Scientist: The target is a Rieske domain-containing protein, or possibly one domain of it: MAESGFEKVAETSELSPGEMKSVQLSQEELCLANVDGNFYAIENSCSHMGGPLASGELDGEQVECPLHGAIFNVVTGEVQNPPARDGVQAREVRISGNDILVGPPKP

The starting binder is an antibody Fv: VH: QVQLVESGGGVVQPGGSLRLSCAASGFLFEAYAMHWVRQVPGKGLEWVAIIEHDADTKYYADSVQGRFTISRDNSKKTLFLRMNSLRAEDTAVYYCAKQKHSDRTFRYWGQGTLVTVSS VL: DIQMTQSPSTLSASVGDRVTITCRASQGIDDWLAWYQQKPGKAPKLLIYKASSLKSGVPSRFSGSGSGTEFTLTITSLQPEDFATYYCQQTYSLSTFGQGTKVEIK

Co-folded model of the target and the binder:
């Protein structure tokens, strides 16, 4: 079932709990994370120096950027540790059957 | 899915040499400091060596200084440990470990490779 | 150079007991102290980082405290799966592990 503003980026079988992967949404690269069976998506580019967040380290809801260790919350996109000063954009995520769908930016 | 896989362990005579490898995947290997840690079967953990992301900055435990060389190939995402002048007390399971930036802890380890130094 | 001394070396306990393990550093290490659990045949598993922060997914019965040179790991109600060997690690300067504490069934 297609929902307005949501696009399939992956299937649930592609990502086990505690894992992340980079996915594409049109022209935007996102970090998709599985946190205890719940899926979340944020911009993949760290707000500090553009490091690829999906290539970093996930601990619960925290993703650590691989370049200089900035930490973000994958649920909200909020920055949680220096050197980053700004958050990253989080997006709505929904599951339809086996499909992981990503939608509009979260407020 | 961070994955670290050690290989190269085996049986070697005292005074011999071995080269261990650790294949890394699922993270930006070239951005992280990497470590070797060993454990004599049934005994405690002993830190062995660190190599920084730049592949040039290296430090060793006193027990292996001058005999072991840590290195890395960032393009192949592989960590190495060359062990020379091996002694009986070097017998252990050798783990590679990834250092977290913020707290320097080891949250990802390989399953280890056994080195046995025996005459 | 920084030595880490754990006590006790072995601890016998029953399910439900409160267990305390201590770790002493040979010099001040602020809060750069981690605790690991290890079961036979397995790599160590991180429990606590920065002396008192619980890694995600670790049960709340585990807690860490201390700073400087004296550190404590506490298990408030020991469970069957907690029988294991525990190590402290300093990450202040390079890395050093304590010698380990084996927690056994009484």
């Amino acid at each position: 079932m297609a929902e307005s503003g949501f696009e399939k980026v992956a299937e649930t079988s592609e990502l086990s709990p505690g894992e992340m992967k980079s996915v594409q949404l049109s022209q935007e690269e996102l970090c998709l994370a599985n946190v205890d069976g719940n899926f979340y998506a944020i911009e993949n580019s760290c707000s500090h120096m553009g490091g690829p967040l999906a290539s970093g380290e996930l601990d619960g809801e925290q993703v650590e950027c691989p370049l200089h260790g900035a930490i973000f919350n994958v649920v909200t996109g909020e920055v949680q540790n220096p050197p980053a000063r700004d958050g990253v954009q989080a997006r709505e995520v929904r599951i339809s059957g086996n499909d992981i769908l990503v939608g509009p930016p979260k407020p | 899915q961070v994955q670290l896989v050690e290989s190269g362990g085996g049986v070697v005579q005292p005074g011999g040499s071995l080269r261990l490898s650790c294949a890394a995947s699922g993270f930006l290997f070239e951005a992280y400091a990497m470590h070797w840690v060993r454990q004599v079967p049934g005994k405690g953990l002993e830190w062995v060596a660190i190599i920084e992301h730049d592949a040039d900055t290296k430090y060793y435990a006193d027990s292996v200084q001058g005999r072991f060389t840590i290195s890395r190939d960032n393009s192949k995402k592989t960590l190495f440990l060359r062990m020379n002048s091996l002694r009986a007390e070097d017998t252990a399971v050798y783990y590679c470990a990834k250092q977290k930036h913020s707290d320097r802890t080891f949250r990802y380890w390989g399953q280890g490779t056994l080195v046995t130094v025996s005459s | 150079d920084i030595q880490m001394t754990q006590s006790p070396s072995t601890l016998s306990a029953s399910v439900g007991d409160r267990v305390t393990i201590t770790c002493r550093a040979s010099q001040g290490i602020d809060d750069w102290l981690a605790w690991y659990q290890q079961k036979p045949g397995k790599a160590p598993k991180l429990l606590i980082y920065k002396a008192s922060s619980l890694k995600s997914g670790v049960p709340s019965r585990f807690s860490g405290s201390g700073s400087g040179t004296e550190f404590t790991l506490t298990i408030t109600s020991l469970q069957p799966e907690d029988f294991a060997t525990y190590y402290c690690q300093q990450t202040y300067s390079l890395s050093t592990f304590g010698q380990g504490t084996k927690v056994e069934i009484k």

How does it sit, numbering each chain sequentially and calling the heavy and light chains HC and LC?

Colleague: Both the structures and the binding outcomes here are computed, not measured. HC Lys98, Lys100 and Arg107 form salt bridges with the target's Glu57, Glu64 and Asp59, while HC His101 and Ser102 hydrogen-bond to Glu64. CDR-H1 lies against target Pro66, and LC Ser56 meets Asp59. Residues without a chain label are the target's.

Scientist: HC Tyr32, in CDR-H1, rests against Pro66. How does Y32G affect the favourability of binding?

Colleague: It goes down in the prediction, and no reliable pose emerges. Glycine removes the ring and loosens the backbone, probably costing Pro66 a supporting surface.

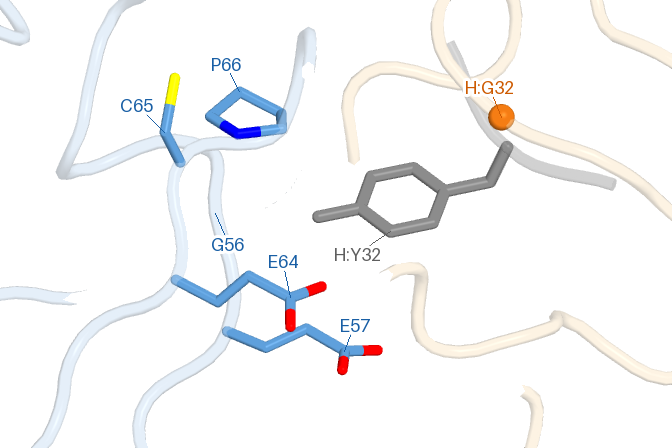
HC Y32G near target Glu57, Glu64 and Pro66, with the old side chain gray, the new one orange and target residues blue. Dashes in these pictures mark polar contacts in a single prediction; a bond that most other predictions lack is treated as absent in the text.

Scientist: HC Arg107, in CDR-H3, forms a salt bridge with Asp59. Tell me whether R107K affects binding.

Colleague: It seems to: predicted binding weakens, and the placement becomes uncertain. Lysine keeps the charge, so arginine's reach or its broad hydrogen-bonding head may matter too.

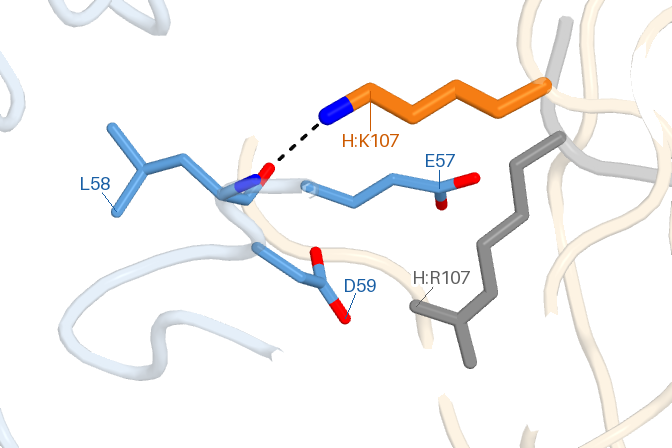
HC R107K with target Glu57, Leu58 and Asp59.

Scientist: LC Tyr49, in the framework, just grazes Asp59 and Gln62. Would you expect Y49F to bind less well than the parent?

Colleague: Yes, weaker binding is predicted, with no dependable pose. Only a hydroxyl is removed. It may suit these polar neighbours, but such faint contacts don't explain the result.

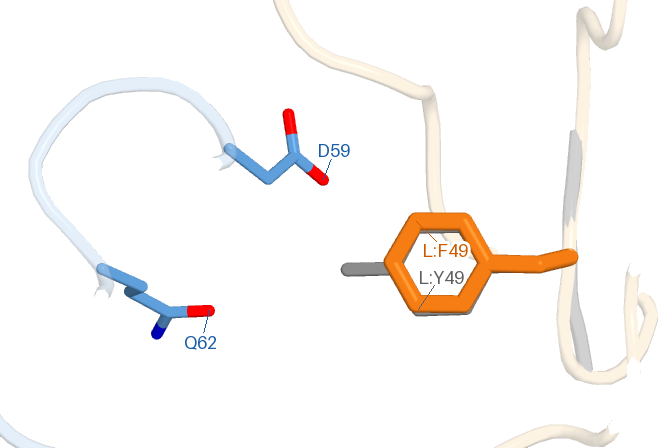
LC Y49F with target Asp59 and Gln62.

Scientist: HC Ala31, in CDR-H1, hardly reaches Pro66. Gain, loss or no change from A31L?

Colleague: A predicted gain, so this variant becomes the parent. Leucine nestles against Pro66 and Leu67, probably burying nonpolar surface that alanine leaves open. Nearby, HC Leu28 trades its backbone hydrogen bond with Ser55 for close packing.

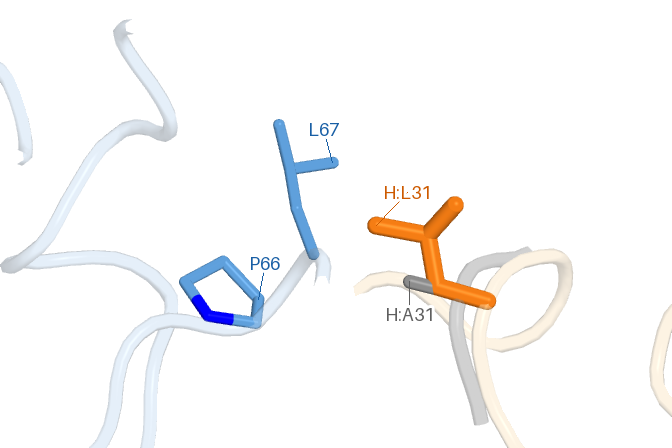
HC A31L with target Pro66 and Leu67.

Scientist: LC Lys55, in CDR-L2, only brushes Asp59. Does K55R tend to improve or spoil binding?

Colleague: Neither, by the prediction, so lysine stays. Arginine is just as marginal a neighbour to Asp59, which may be why the swap matters so little.

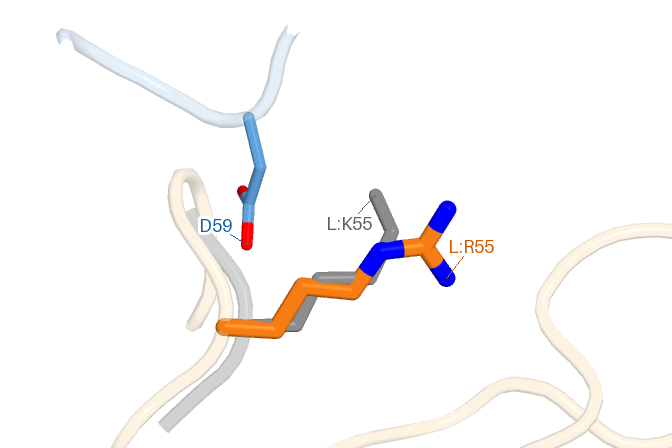
LC K55R with target Asp59.

Scientist: Next door, LC Ser56 lies against Asp59 and hydrogen-bonds to it through the backbone. What does S56Y do to the favourability of binding?

Colleague: It is predicted to go up, and the mutation joins HC A31L in the parent. Tyrosine keeps the backbone bond, adds a hydrogen bond to Asp36, and lies across Asp36, Asp59 and Gly60. HC His101 also gains contact with His68. A broad ring with a polar tip seems well suited to spanning this patch.

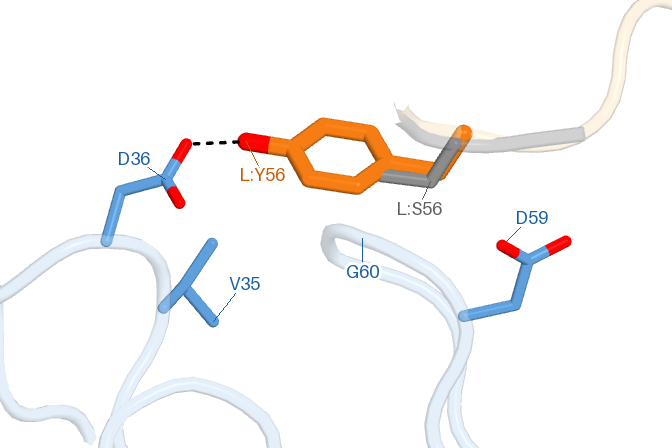
LC S56Y with target Val35, Asp36, Asp59 and Gly60.

Scientist: So LC Tyr56 now bonds to both aspartates. Tell me whether Y56R affects binding.

Colleague: It seems to: modelled binding weakens sharply. Arginine makes a salt bridge with Asp36 and still touches Asp59 and Gly60, but loses the packing against Asp36 and the backbone bond to Asp59. An opposite charge apparently cannot replace the ring's fit.

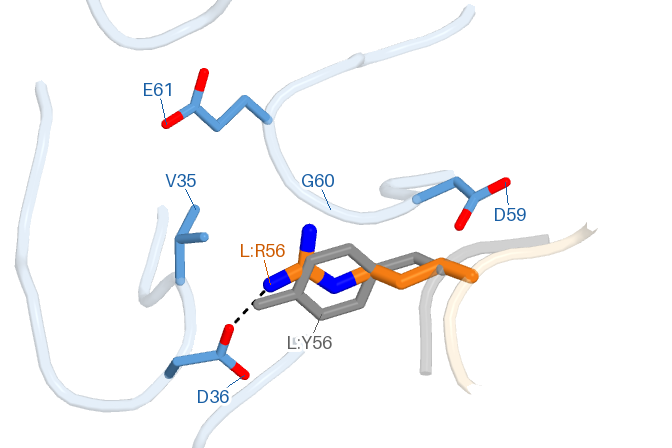
LC Y56R with target Asp36, Asp59, Gly60 and Glu61.

Scientist: HC Leu28, in CDR-H1, sits against Ser55 and Pro66. Would you expect L28R to bind less well than the parent?

Colleague: Yes, much weaker binding is expected, and the complex has no trustworthy pose. A long, charged side chain is probably a poor match for this uncharged spot.

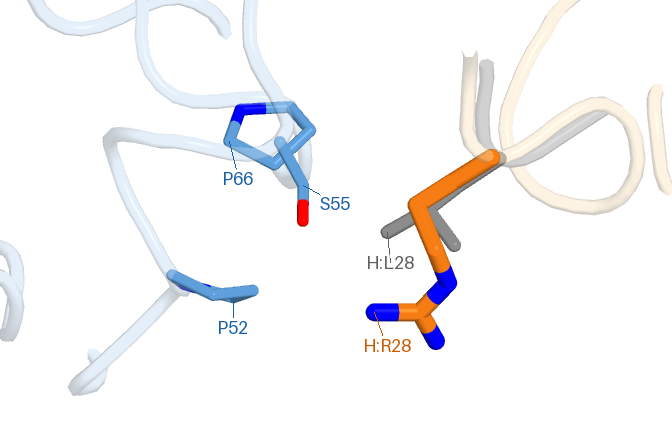
HC L28R with target Pro52, Ser55 and Pro66.

Scientist: Back to HC Tyr32 and its contact with Pro66. Gain, loss or no change from Y32F?

Colleague: A predicted loss. Phenylalanine still meets Pro66, though HC His101 loses its packing against Glu64. Since glycine also fares worse, the whole tyrosine seems useful, but the contacts don't show what its hydroxyl contributes.

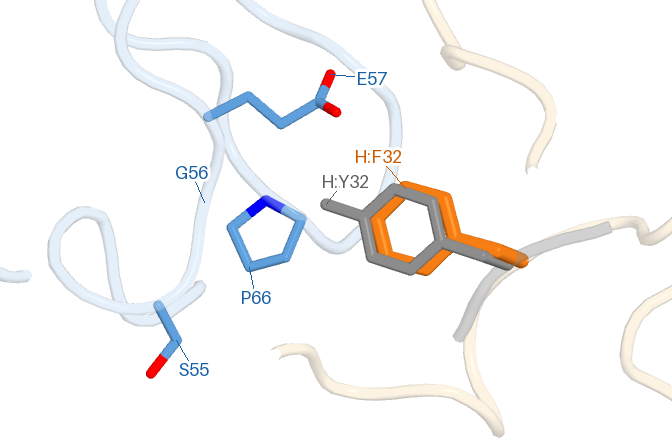
HC Y32F with target Ser55, Gly56, Glu57 and Pro66.

Scientist: LC Tyr56 spans Asp36, Asp59 and Gly60. Does Y56N improve or spoil binding?

Colleague: It spoils predicted binding considerably. Asparagine keeps the backbone bond and the contacts with Asp59 and Gly60, but appears too short to reach Asp36. Elsewhere, HC His101 loses His68 and HC Lys100 moves against Glu57. Polarity alone doesn't seem to be enough here.

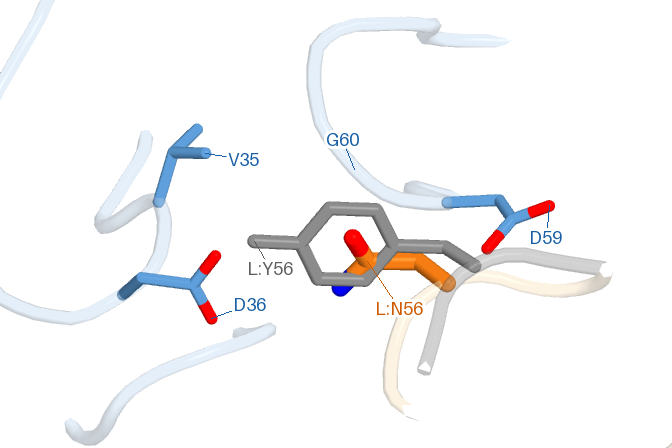
LC Y56N with target Val35, Asp36, Asp59 and Gly60.

Scientist: HC Lys100, in CDR-H3, forms salt bridges with Glu57 and Glu64 and leans on the latter. How does K100Y affect the favourability of binding?

Colleague: The computed favourability goes down. Tyrosine touches both glutamates but cannot pair with their charges. LC Lys55 gains a salt bridge with Asp59 and HC Tyr108 gains contact with Glu57, which apparently doesn't repay the two lost bridges.

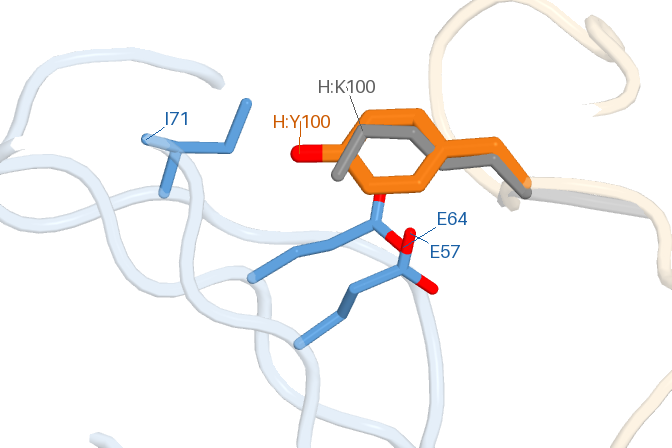
HC K100Y with target Glu57, Glu64 and Ile71.

Scientist: HC His101, also in CDR-H3, touches Glu64, Pro66, His68 and Gly69. Its backbone hydrogen-bonds to Glu64, and its side chain to the backbone of Pro66. Tell me whether H101Y affects binding.

Colleague: It seems to: predicted binding is far weaker. Tyrosine keeps the backbone bond and touches His68 and Gly69, but loses the bond to Pro66 and the packing against Pro66 and Glu64. HC Leu28 also slips off Pro66. The smaller histidine ring probably places a hydrogen-bonding nitrogen where tyrosine has none.

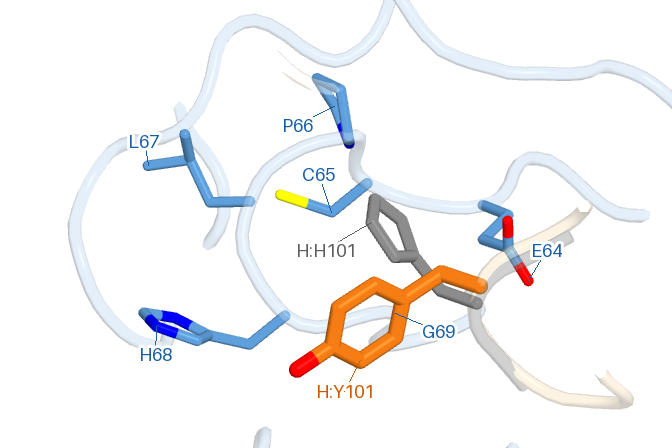
HC H101Y with target Glu64, Pro66, His68 and Gly69.

Scientist: Take HC Lys100 again, bridging Glu57 and Glu64. Would you expect K100R to bind less well than the parent?

Colleague: No, better binding is predicted, and the mutation is carried forward. Arginine keeps both bridges and the packing against Glu64. HC Tyr108 gains contact with Glu57, while HC His101 loses its packing against Glu64. Arginine's wider head may serve two carboxylates better, though the contacts change too little to settle that.

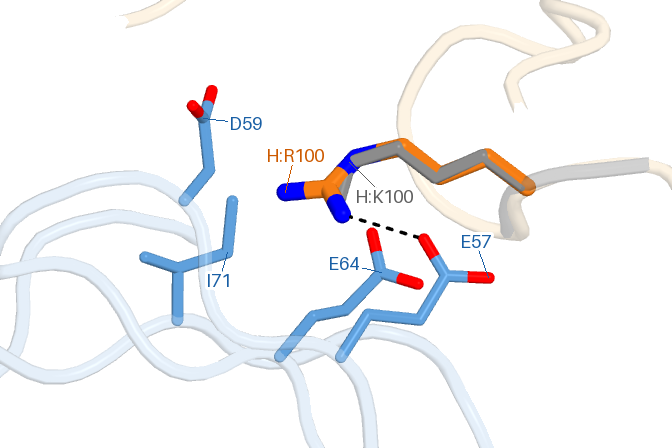
HC K100R with target Glu57, Asp59, Glu64 and Ile71.

Scientist: With HC Arg100 now holding both glutamates, is R100F a gain, a loss or no change?

Colleague: A large predicted loss, leaving no convincing pose. As with tyrosine, an uncharged ring probably leaves the two acids without a partner.

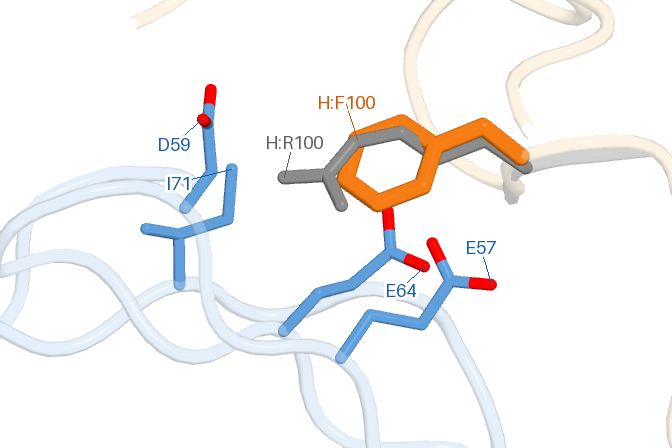
HC R100F with target Glu57, Asp59, Glu64 and Ile71.

Scientist: HC Arg107 still pairs with Asp59. Does R107I improve or spoil binding?

Colleague: It spoils it badly in the model. Isoleucine loses the bridge and only skims Glu57. LC Lys55 and HC Arg100 both take up Asp59, but the latter gives up its bridge to Glu57 and its packing against Glu64. The surrounding charges rearrange, seemingly without making up for the missing arginine.

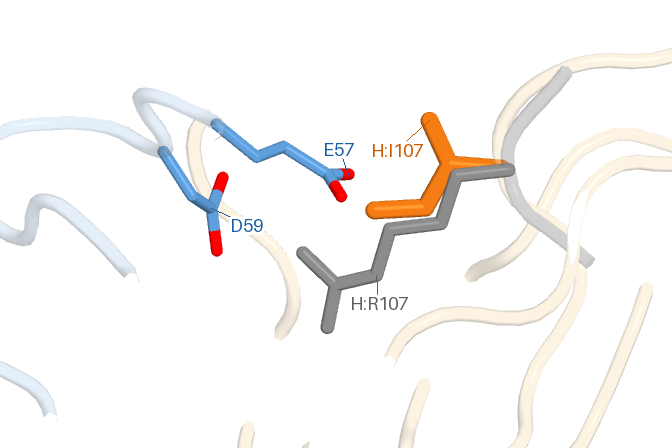
HC R107I with target Glu57 and Asp59.

Scientist: LC Tyr56 hydrogen-bonds to Asp36 and Asp59 and covers Gly60. How does Y56E affect the favourability of binding?

Colleague: It is predicted to fall steeply. Glutamate touches Asp59 and Gly60 but makes neither hydrogen bond. It lacks the ring, like arginine and asparagine, and its charge is probably repelled by the aspartates.

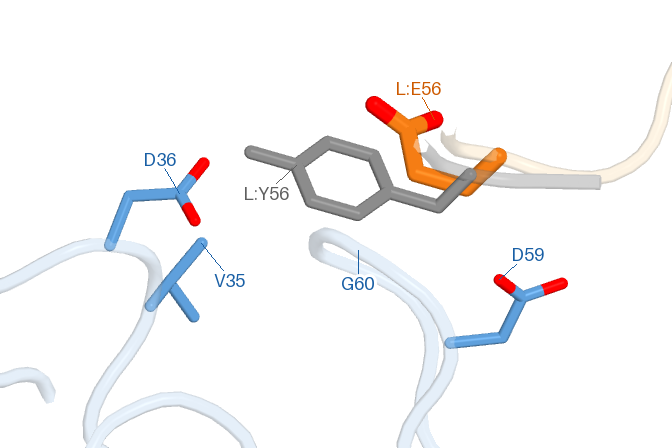
LC Y56E with target Val35, Asp36, Asp59 and Gly60.

Scientist: Which design comes out best overall?

Colleague: The one carrying HC A31L, HC K100R and LC S56Y: VH: QVQLVESGGGVVQPGGSLRLSCAASGFLFELYAMHWVRQVPGKGLEWVAIIEHDADTKYYADSVQGRFTISRDNSKKTLFLRMNSLRAEDTAVYYCAKQRHSDRTFRYWGQGTLVTVSS VL: DIQMTQSPSTLSASVGDRVTITCRASQGIDDWLAWYQQKPGKAPKLLIYKASSLKYGVPSRFSGSGSGTEFTLTITSLQPEDFATYYCQQTYSLSTFGQGTKVEIK

It is predicted to bind far better than the start, although its modelled interface is only moderately certain.

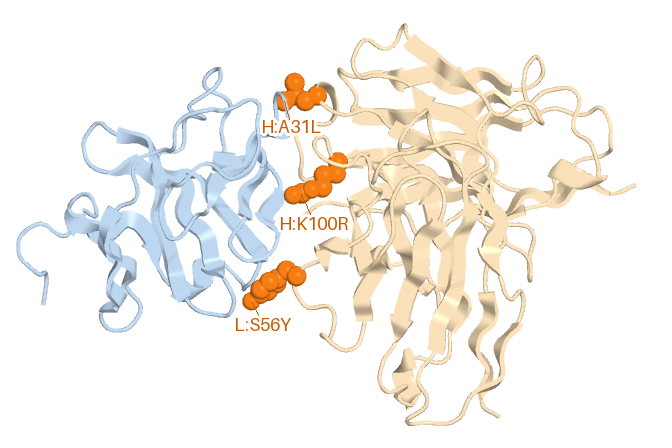
The whole final complex, with the target pale blue, the binder pale orange and side chains that differ from the start as orange spheres.

Scientist: What does this target want from a binder?

Colleague: The predictions favour positive charge from CDR-H3 against Glu57, Asp59 and Glu64, with arginine preferred over lysine at HC 100 and 107. HC Lys98, Ser102 and Tyr108 also contact these acids, but are untested. Around Pro66, the predictions favour leucine at HC 28 and 31, tyrosine at HC 32, and histidine at HC 101 to bond with the target's backbone. On the light chain, they favour tyrosine at LC 56, reaching from Asp59 to Asp36, and keeping LC Tyr49.

They argue against uncharged replacements for the two arginines, a charge at HC 28, a larger ring at HC 101, and stripping the hydroxyl from HC Tyr32 or LC Tyr49. Acidic as the site is, they also disfavour trading LC Tyr56 for a small polar residue or either charge.